# Nanobody design against a Sulfobacillus excisionase-family protein

The target is a DNA binding domain protein of the excisionase family, from Sulfobacillus.

Target sequence: MDSYPVLLTAQEAADILRVSRWRVYDLISQNVIPVIRFGRQVRIPRDKLWDLIQAPSPANPVRSRDGG

Starting nanobody, numbered sequentially along its chain: EVQLVESGGGLVQPGGSLRLSCAASGSTISSYDVAWYRQAPGKGRELVAGIFTGGNIYYADSVKGRFTISRDNAKNTLYLQMNSLRPEDTAVYYCAFIDSSPRLGYLTWYWGQGTLVTVSS

Predicted complex (target, then binder):
Amino acid sequence: MDSYPVLLTAQEAADILRVSRWRVYDLISQNVIPVIRFGRQVRIPRDKLWDLIQAPSPANPVRSRDGG
Amino acid sequence: EVQLVESGGGLVQPGGSLRLSCAASGSTISSYDVAWYRQAPGKGRELVAGIFTGGNIYYADSVKGRFTISRDNAKNTLYLQMNSLRPEDTAVYYCAFIDSSPRLGYLTWYWGQGTLVTVSS
């Protein structure tokens, strides 16, 4: 379960989201994905990103068996 | 200490053109992922265009075919040519240098002060 570090690099976040690193930069600047901002530093917490892609409670109640 | 100074913003009519410049000091432009962002009132900062350190270029769908990003490493300057401007392009435009080195699990974002572009009749 902890195959990724607690704080992700931009490339690790891109790999998890299956998007380009440019897309990750855009999602960060648009406040779409959860980040911790500390001066010029931006940190991407793995667990909050994971919660986002797990979908909110009303979505995908029986879609977890998508063949894979 | 990286310092970024944007210039070239202003008031322009729809359909017009502007060229933004971002002069960098304190580090070489080629060492960073470099980008233009914009922020319209009430919105977050939107990535407009970028160049990776290796030269790969990105454009947001909203600006493809109208905007051209470029850099001049000898002048340590990043440019954004904006053609066919529309009212929705109105924003403060920011130059950004991004250090995405995987050493510590975080990004470092350097920003300029911004230059205002207003597209209005």

All structures here are computed models, and all binding outcomes are predictions drawn from them, not measurements.

## CDR3 and CDR2 around target Tyr25 and Trp22

Relative to the starting design, the first parent, Ser100Gly probably binds far worse. The binder's Ser100, in CDR3, hydrogen-bonds to target Tyr25, and with glycine there the complex cannot be modeled reliably. Loss of the hydroxyl is a likely cause, though glycine may also loosen the loop. The parent stays.

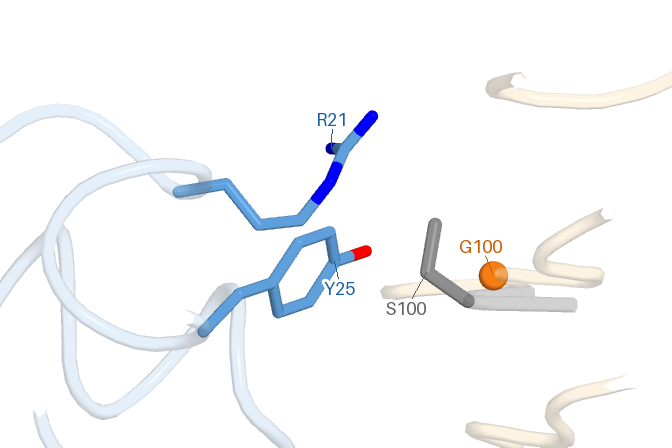
Ser100Gly beside target Arg21 and Tyr25, with the old side chain in gray, the new in orange and target residues in blue. Only one of the repeated predictions is pictured each time, with dashes for its possible hydrogen bonds; the text follows the consensus of the predictions, so the two can differ.

The predicted consequence of Phe52Leu, in CDR2, is roughly preserved binding. Leucine lies against target Arg21 and Trp22 just as phenylalanine does, which suggests that an aromatic ring is optional here. The change is not carried forward.

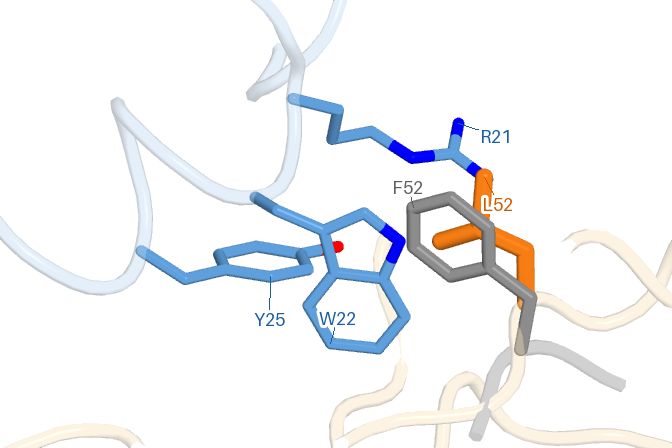
Phe52Leu with target Arg21, Trp22 and Tyr25.

The Trp109Phe change, in CDR3, is predicted to help binding greatly. Tryptophan rests on target Tyr25 and Ile28, whereas phenylalanine settles against target Val42. Both make a backbone-to-backbone hydrogen bond with target Arg40. The smaller ring may fit this hydrophobic patch more easily while the backbones stay paired. This variant becomes the parent.

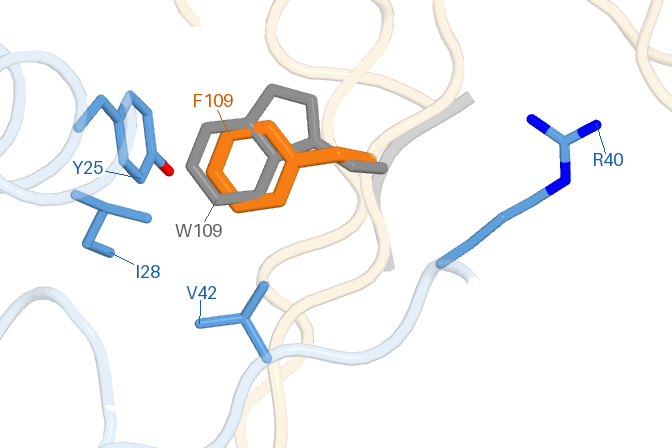
Trp109Phe among target Tyr25, Ile28, Arg40 and Val42.

## Position 33 and the neighboring loops

Together, Asp33Leu and Leu107Phe make predicted binding much weaker. In the parent, Asp33 of CDR1 forms a salt bridge with target Arg21, and both hydrogen-bonds to and lies against target Tyr25. Leu107 of CDR3 touches target Ala10 and Tyr25 and pairs its backbone with target Val42. The variant has no dependable binding pose. Removing the charge or crowding position 107 could each explain this, and both changes are dropped.

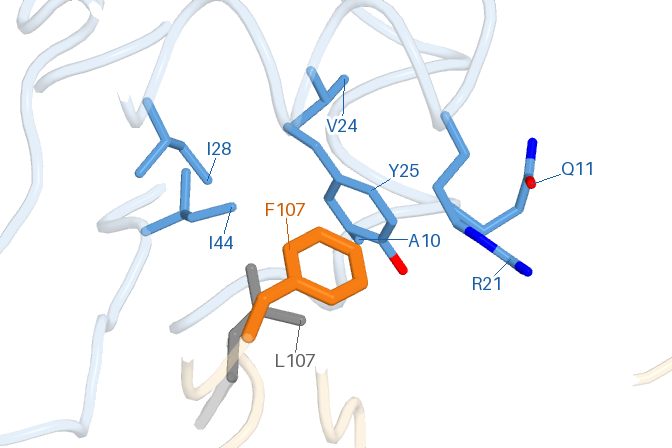
Leu107Phe, laid onto the parent's pose, with target Ala10, Arg21, Tyr25, Ile28 and nearby residues.

With Tyr58Lys, in CDR2, the modeled association with the target seems to deteriorate sharply. Lysine still reaches target Trp22, and the binder's Asp33 now touches that ring too. The framework, however, loses contacts: Tyr37 with target Ser29, Leu47 with target Asp26, and the backbone hydrogen bond from Arg45 to target Ser29. A flexible, charged chain may support the tryptophan less well than a flat ring, letting the binder shift. Tyr58 is retained.

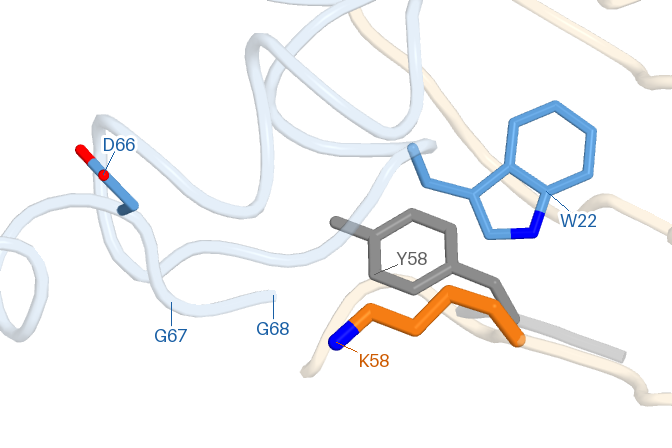
Tyr58Lys with target Trp22, Asp66, Gly67 and Gly68.

Predicted affinity following Phe52Met and Gly105Asp turns out higher. Methionine keeps the contacts with target Arg21 and Trp22. In CDR3, aspartate rests against target Leu7, which glycine only grazes. Elsewhere the binder's Asn56 gains a hydrogen bond to target Trp22, while its Ala35 leaves that ring and its Leu107 leaves target Tyr25. The added contacts plausibly outweigh the losses, but neither change can be credited alone. Both enter the parent.

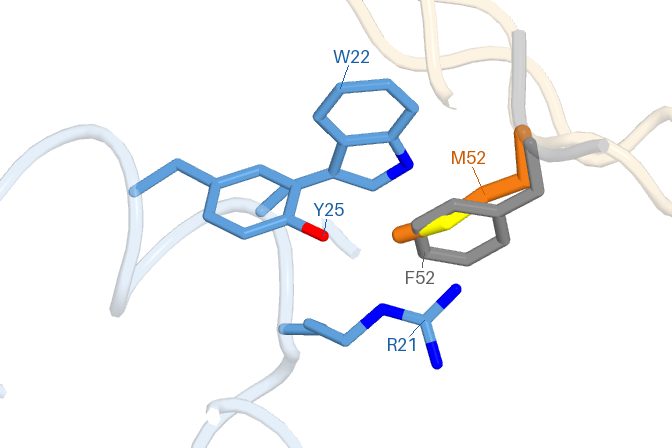
Phe52Met with target Arg21, Trp22 and Tyr25.

Relative to this new parent, Asp33Val probably binds far worse. Valine can form neither the salt bridge to target Arg21 nor the hydrogen bond to target Tyr25, and no reliable pose emerges. Because this change is made alone, it points directly to the aspartate, whose polar bonds a hydrophobic side chain apparently cannot replace. Asp33 stays.

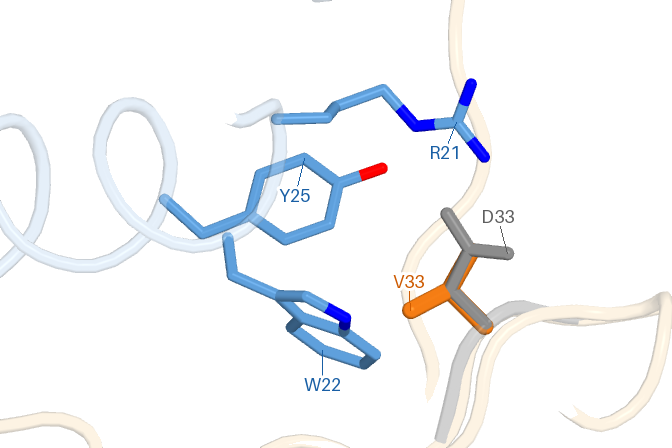
Asp33Val, laid onto the parent's pose, near target Arg21, Trp22 and Tyr25.

## CDR3 and the target surface around Arg40

The predicted consequence of Ser101Asp is strengthened binding. Neither serine nor aspartate at this CDR3 position makes a lasting contact with the target, so the contacts do not explain the gain. Long-range attraction to an arginine-rich target, or an effect on the loop's shape, is possible. The variant becomes the parent.

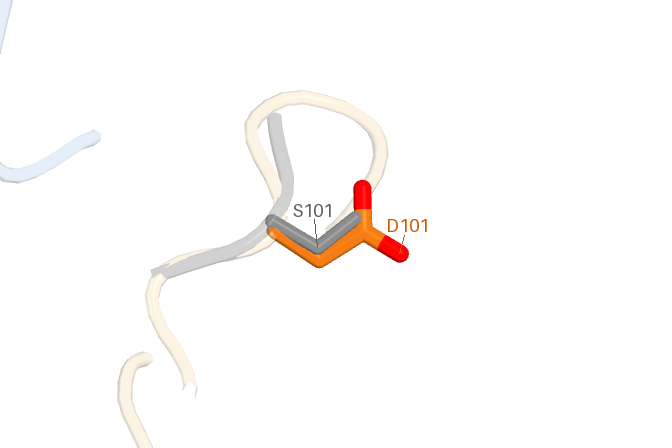
Ser101Asp, with no target residue close enough to be drawn.

The paired CDR3 changes Thr108Ser and Tyr110His are predicted to hurt binding. Both original side chains lie against target Arg40. Serine, lacking threonine's methyl group, only brushes target Arg40 and Gln41, while histidine keeps its contact with the arginine and adds a hydrogen bond. That bond may not make up for thinner packing, although the two effects cannot be separated. Neither change is kept.

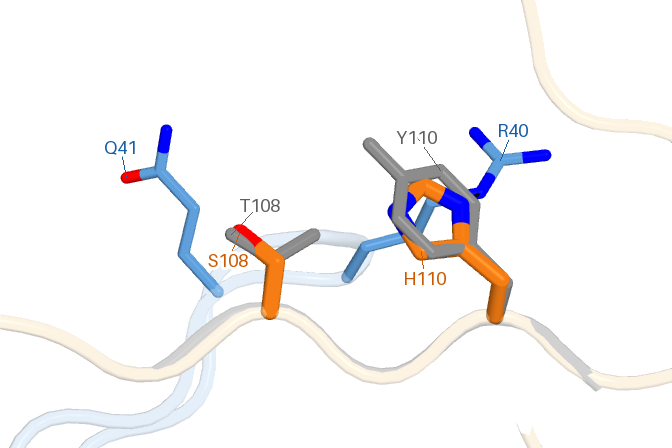
Thr108Ser and Tyr110His with target Arg40 and Gln41.

## Position 109 and the start of CDR2

Gly50Ala combined with Phe109Gln makes predicted binding much weaker. Alanine presses against target Trp22, which glycine scarcely reaches. Glutamine keeps the backbone bond to target Arg40 and the contact with target Val42, and adds a hydrogen bond to target Arg37. It loses target Ile28, which Phe109 touches in the current parent.

The binder's Leu107 also leaves target Ala10, while its Arg45, Met52 and Tyr58 pick up target Gln30, Tyr25 and Ser20, respectively. More contacts need not mean a better fit. A polar amide on a hydrophobic patch is a plausible cost, but the alanine may contribute too. The parent stands.

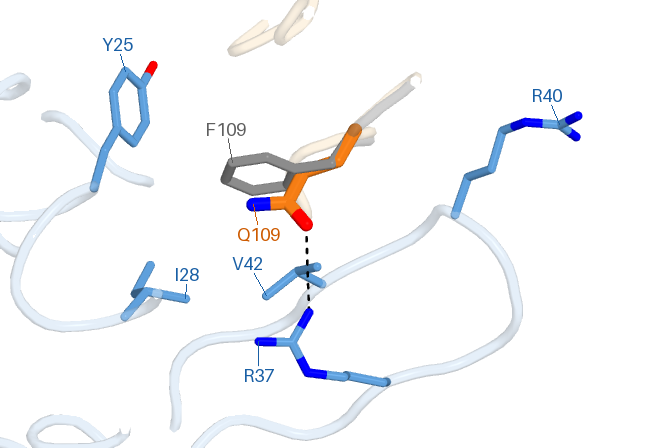
Phe109Gln among target Tyr25, Ile28, Arg37, Arg40 and Val42.

With Ile51Tyr and Phe109Trp, the modeled association seems to deteriorate severely. The binder's Ile51 only skims target Trp22, while its Phe109 sits on target Ile28 and Val42. The variant yields no trustworthy pose. Restoring tryptophan undoes an earlier gain, but the starting design does adopt a pose with it, so the bulky tyrosine may also be disturbing CDR2. Both changes are discarded.

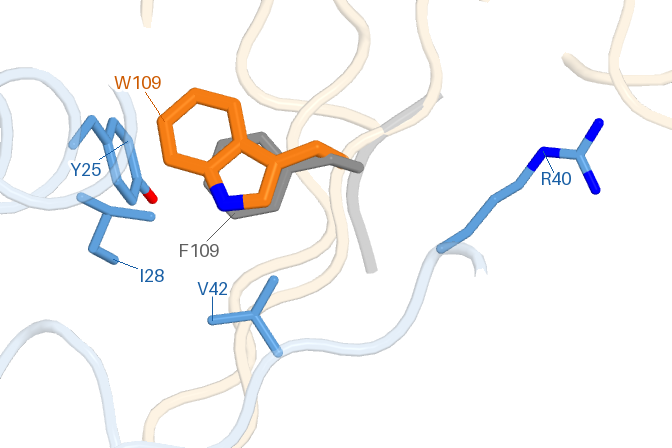
Phe109Trp, laid onto the parent's pose, with target Tyr25, Ile28, Arg40 and Val42.

## The target helix carrying Arg21, Trp22 and Tyr25

Predicted affinity following Asp33Tyr turns out far lower. Tyrosine offers a hydroxyl, but it is much larger than aspartate and has no charge to pair with target Arg21. The complex cannot be placed with confidence, suggesting that hydrogen-bonding ability alone is not enough beside target Tyr25. The parent is unchanged.

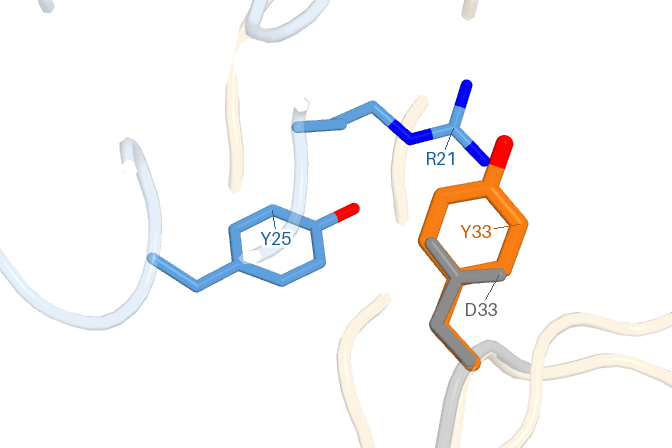
Asp33Tyr, laid onto the parent's pose, beside target Arg21 and Tyr25.

Relative to the parent, Asp33Glu with Ser100Phe probably binds far worse. Both original residues hydrogen-bond to target Tyr25, and the variant has no reliable pose. Glutamate preserves the charge that pairs with target Arg21 but lengthens the side chain, while phenylalanine replaces a hydroxyl with bulk. Since altering Ser100 alone is already costly, this does not establish whether glutamate could serve at 33. Neither change is adopted.

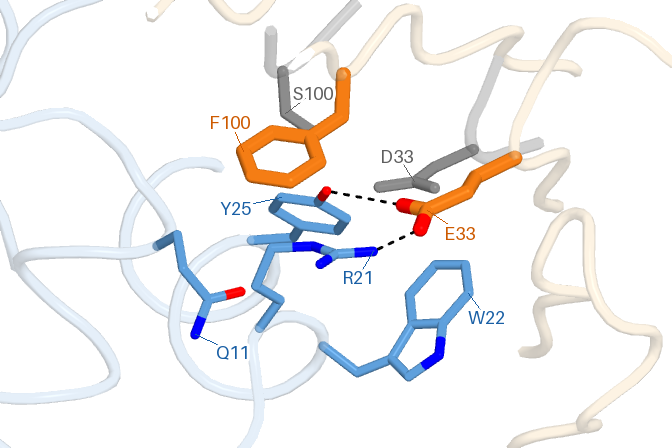
Asp33Glu and Ser100Phe with target Gln11, Arg21, Trp22 and Tyr25.

The predicted consequence of Gly50Ile is weakened binding. Where glycine hardly meets target Trp22, isoleucine contacts both that ring and target Tyr25, and the binder's Leu107 regains the tyrosine. In exchange, its Met52 loses target Trp22 and its Phe109 loses target Ile28. The branched side chain may act as a wedge that displaces its neighbors. Gly50 remains.

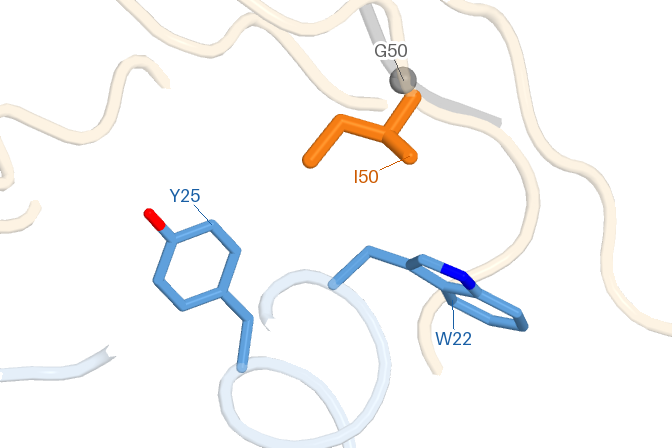
Gly50Ile with target Trp22 and Tyr25.

The Met52Asp change is predicted to be about neutral for binding. Aspartate keeps the contact with target Trp22 but loses target Arg21, forming no salt bridge despite its charge. The binder's Asp33 and Ala35 move against target Trp22, and its Phe109 slips off target Ile28. Position 52 thus appears tolerant of quite different chemistry, perhaps because neighbors compensate. The parent keeps methionine.

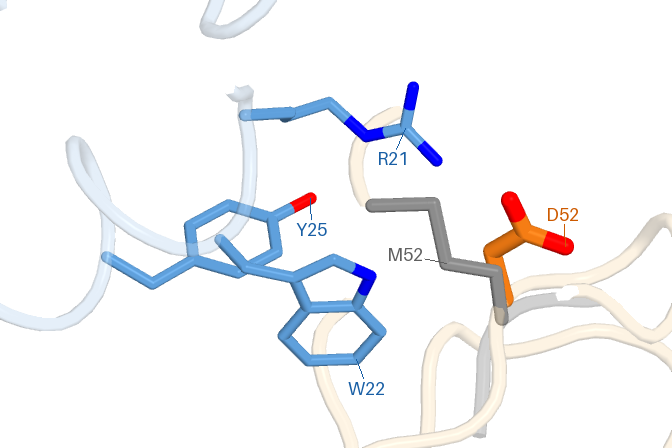
Met52Asp near target Arg21, Trp22 and Tyr25.

## CDR3 along the target strand from Gln41 to Arg43

Tyr106Pro makes predicted binding much weaker. Tyrosine spans target Gln41 and Arg43, whereas proline reaches only the arginine, and the binder's adjacent Asp105 loses target Leu7. Proline probably both shrinks the contact surface and constrains the loop beside its backbone pairing with the target. Tyr106 is kept.

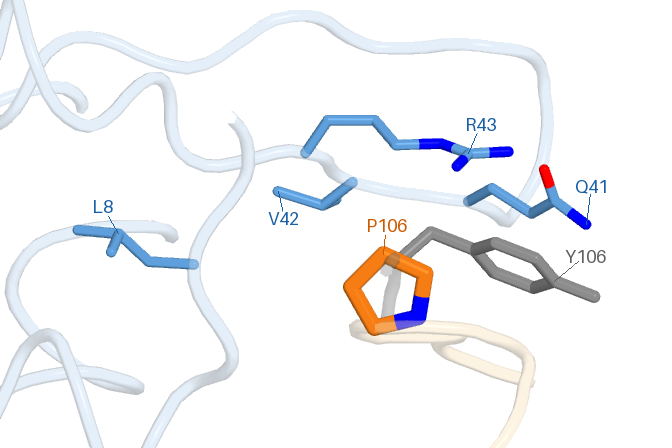
Tyr106Pro with target Leu8, Gln41, Val42 and Arg43.

With Asp105Phe and Leu107Pro, the modeled association seems to deteriorate drastically. In the parent, Asp105 touches target Leu7, and Leu107 touches target Ala10 while hydrogen-bonding through its backbone to target Val42. No credible pose is found for the variant. Proline lacks a backbone NH and could break that pairing, although the phenylalanine may share responsibility. Neither change is carried forward.

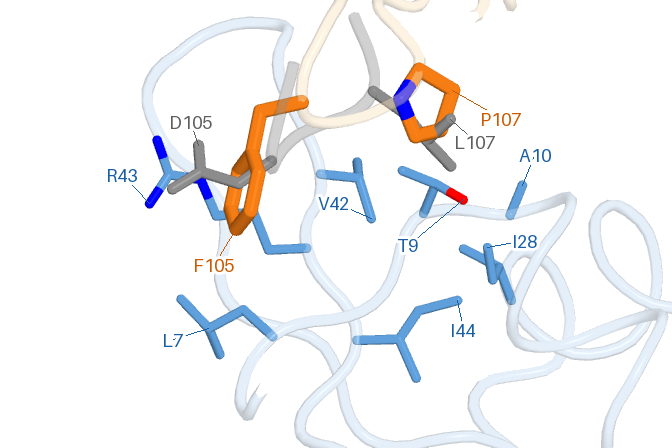
Leu107Pro and Asp105Phe with target Leu7, Ala10, Val42, Arg43 and nearby residues.

## What this target wants from a binder

The best design carries Phe52Met, Ser101Asp, Gly105Asp and Trp109Phe. It is predicted to bind far better than the starting nanobody, and its interface is modeled with confidence.

Final sequence: EVQLVESGGGLVQPGGSLRLSCAASGSTISSYDVAWYRQAPGKGRELVAGIMTGGNIYYADSVKGRFTISRDNAKNTLYLQMNSLRPEDTAVYYCAFIDSDPRLDYLTFYWGQGTLVTVSS

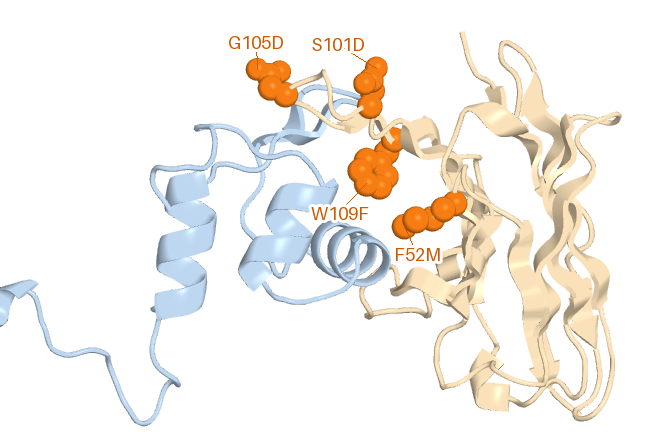
The whole final complex, with the target in pale blue, the binder in pale orange and side chains that differ from the start as orange spheres.

On the target's helix, the predictions favor short polar partners: binder Asp33 for target Arg21 and Tyr25, and binder Ser100 for the same tyrosine, which binder Ile98 also touches. At target Trp22 they favor tyrosine over lysine at binder position 58 and the space left by binder Gly50, while position 52 is permissive. Framework residues Tyr37, Arg45 and Leu47 extend the interface to target Asp26 and Ser29.

Along target residues 40 to 43, the predictions favor a CDR3 that pairs backbone to backbone through positions 107 and 109. Binder Phe109 suits the hydrophobic patch of target Ile28 and Val42 better than tryptophan does, and binder Tyr106 covers target Gln41 and Arg43. Binder Leu107, Thr108 and Tyr110 look worth keeping, though they are changed only in pairs. The final model also shows a salt bridge from binder Glu1 to target Arg40. Aspartate is favored at binder position 101, without a contact to explain it, and at 105 in combination with Met52.

The predictions argue against uncharged replacements for binder Asp33, removing the Ser100 hydroxyl, adding bulk at 50, and placing proline at 106 or, less certainly, 107. They also give little reason to pursue a new contact that displaces established ones.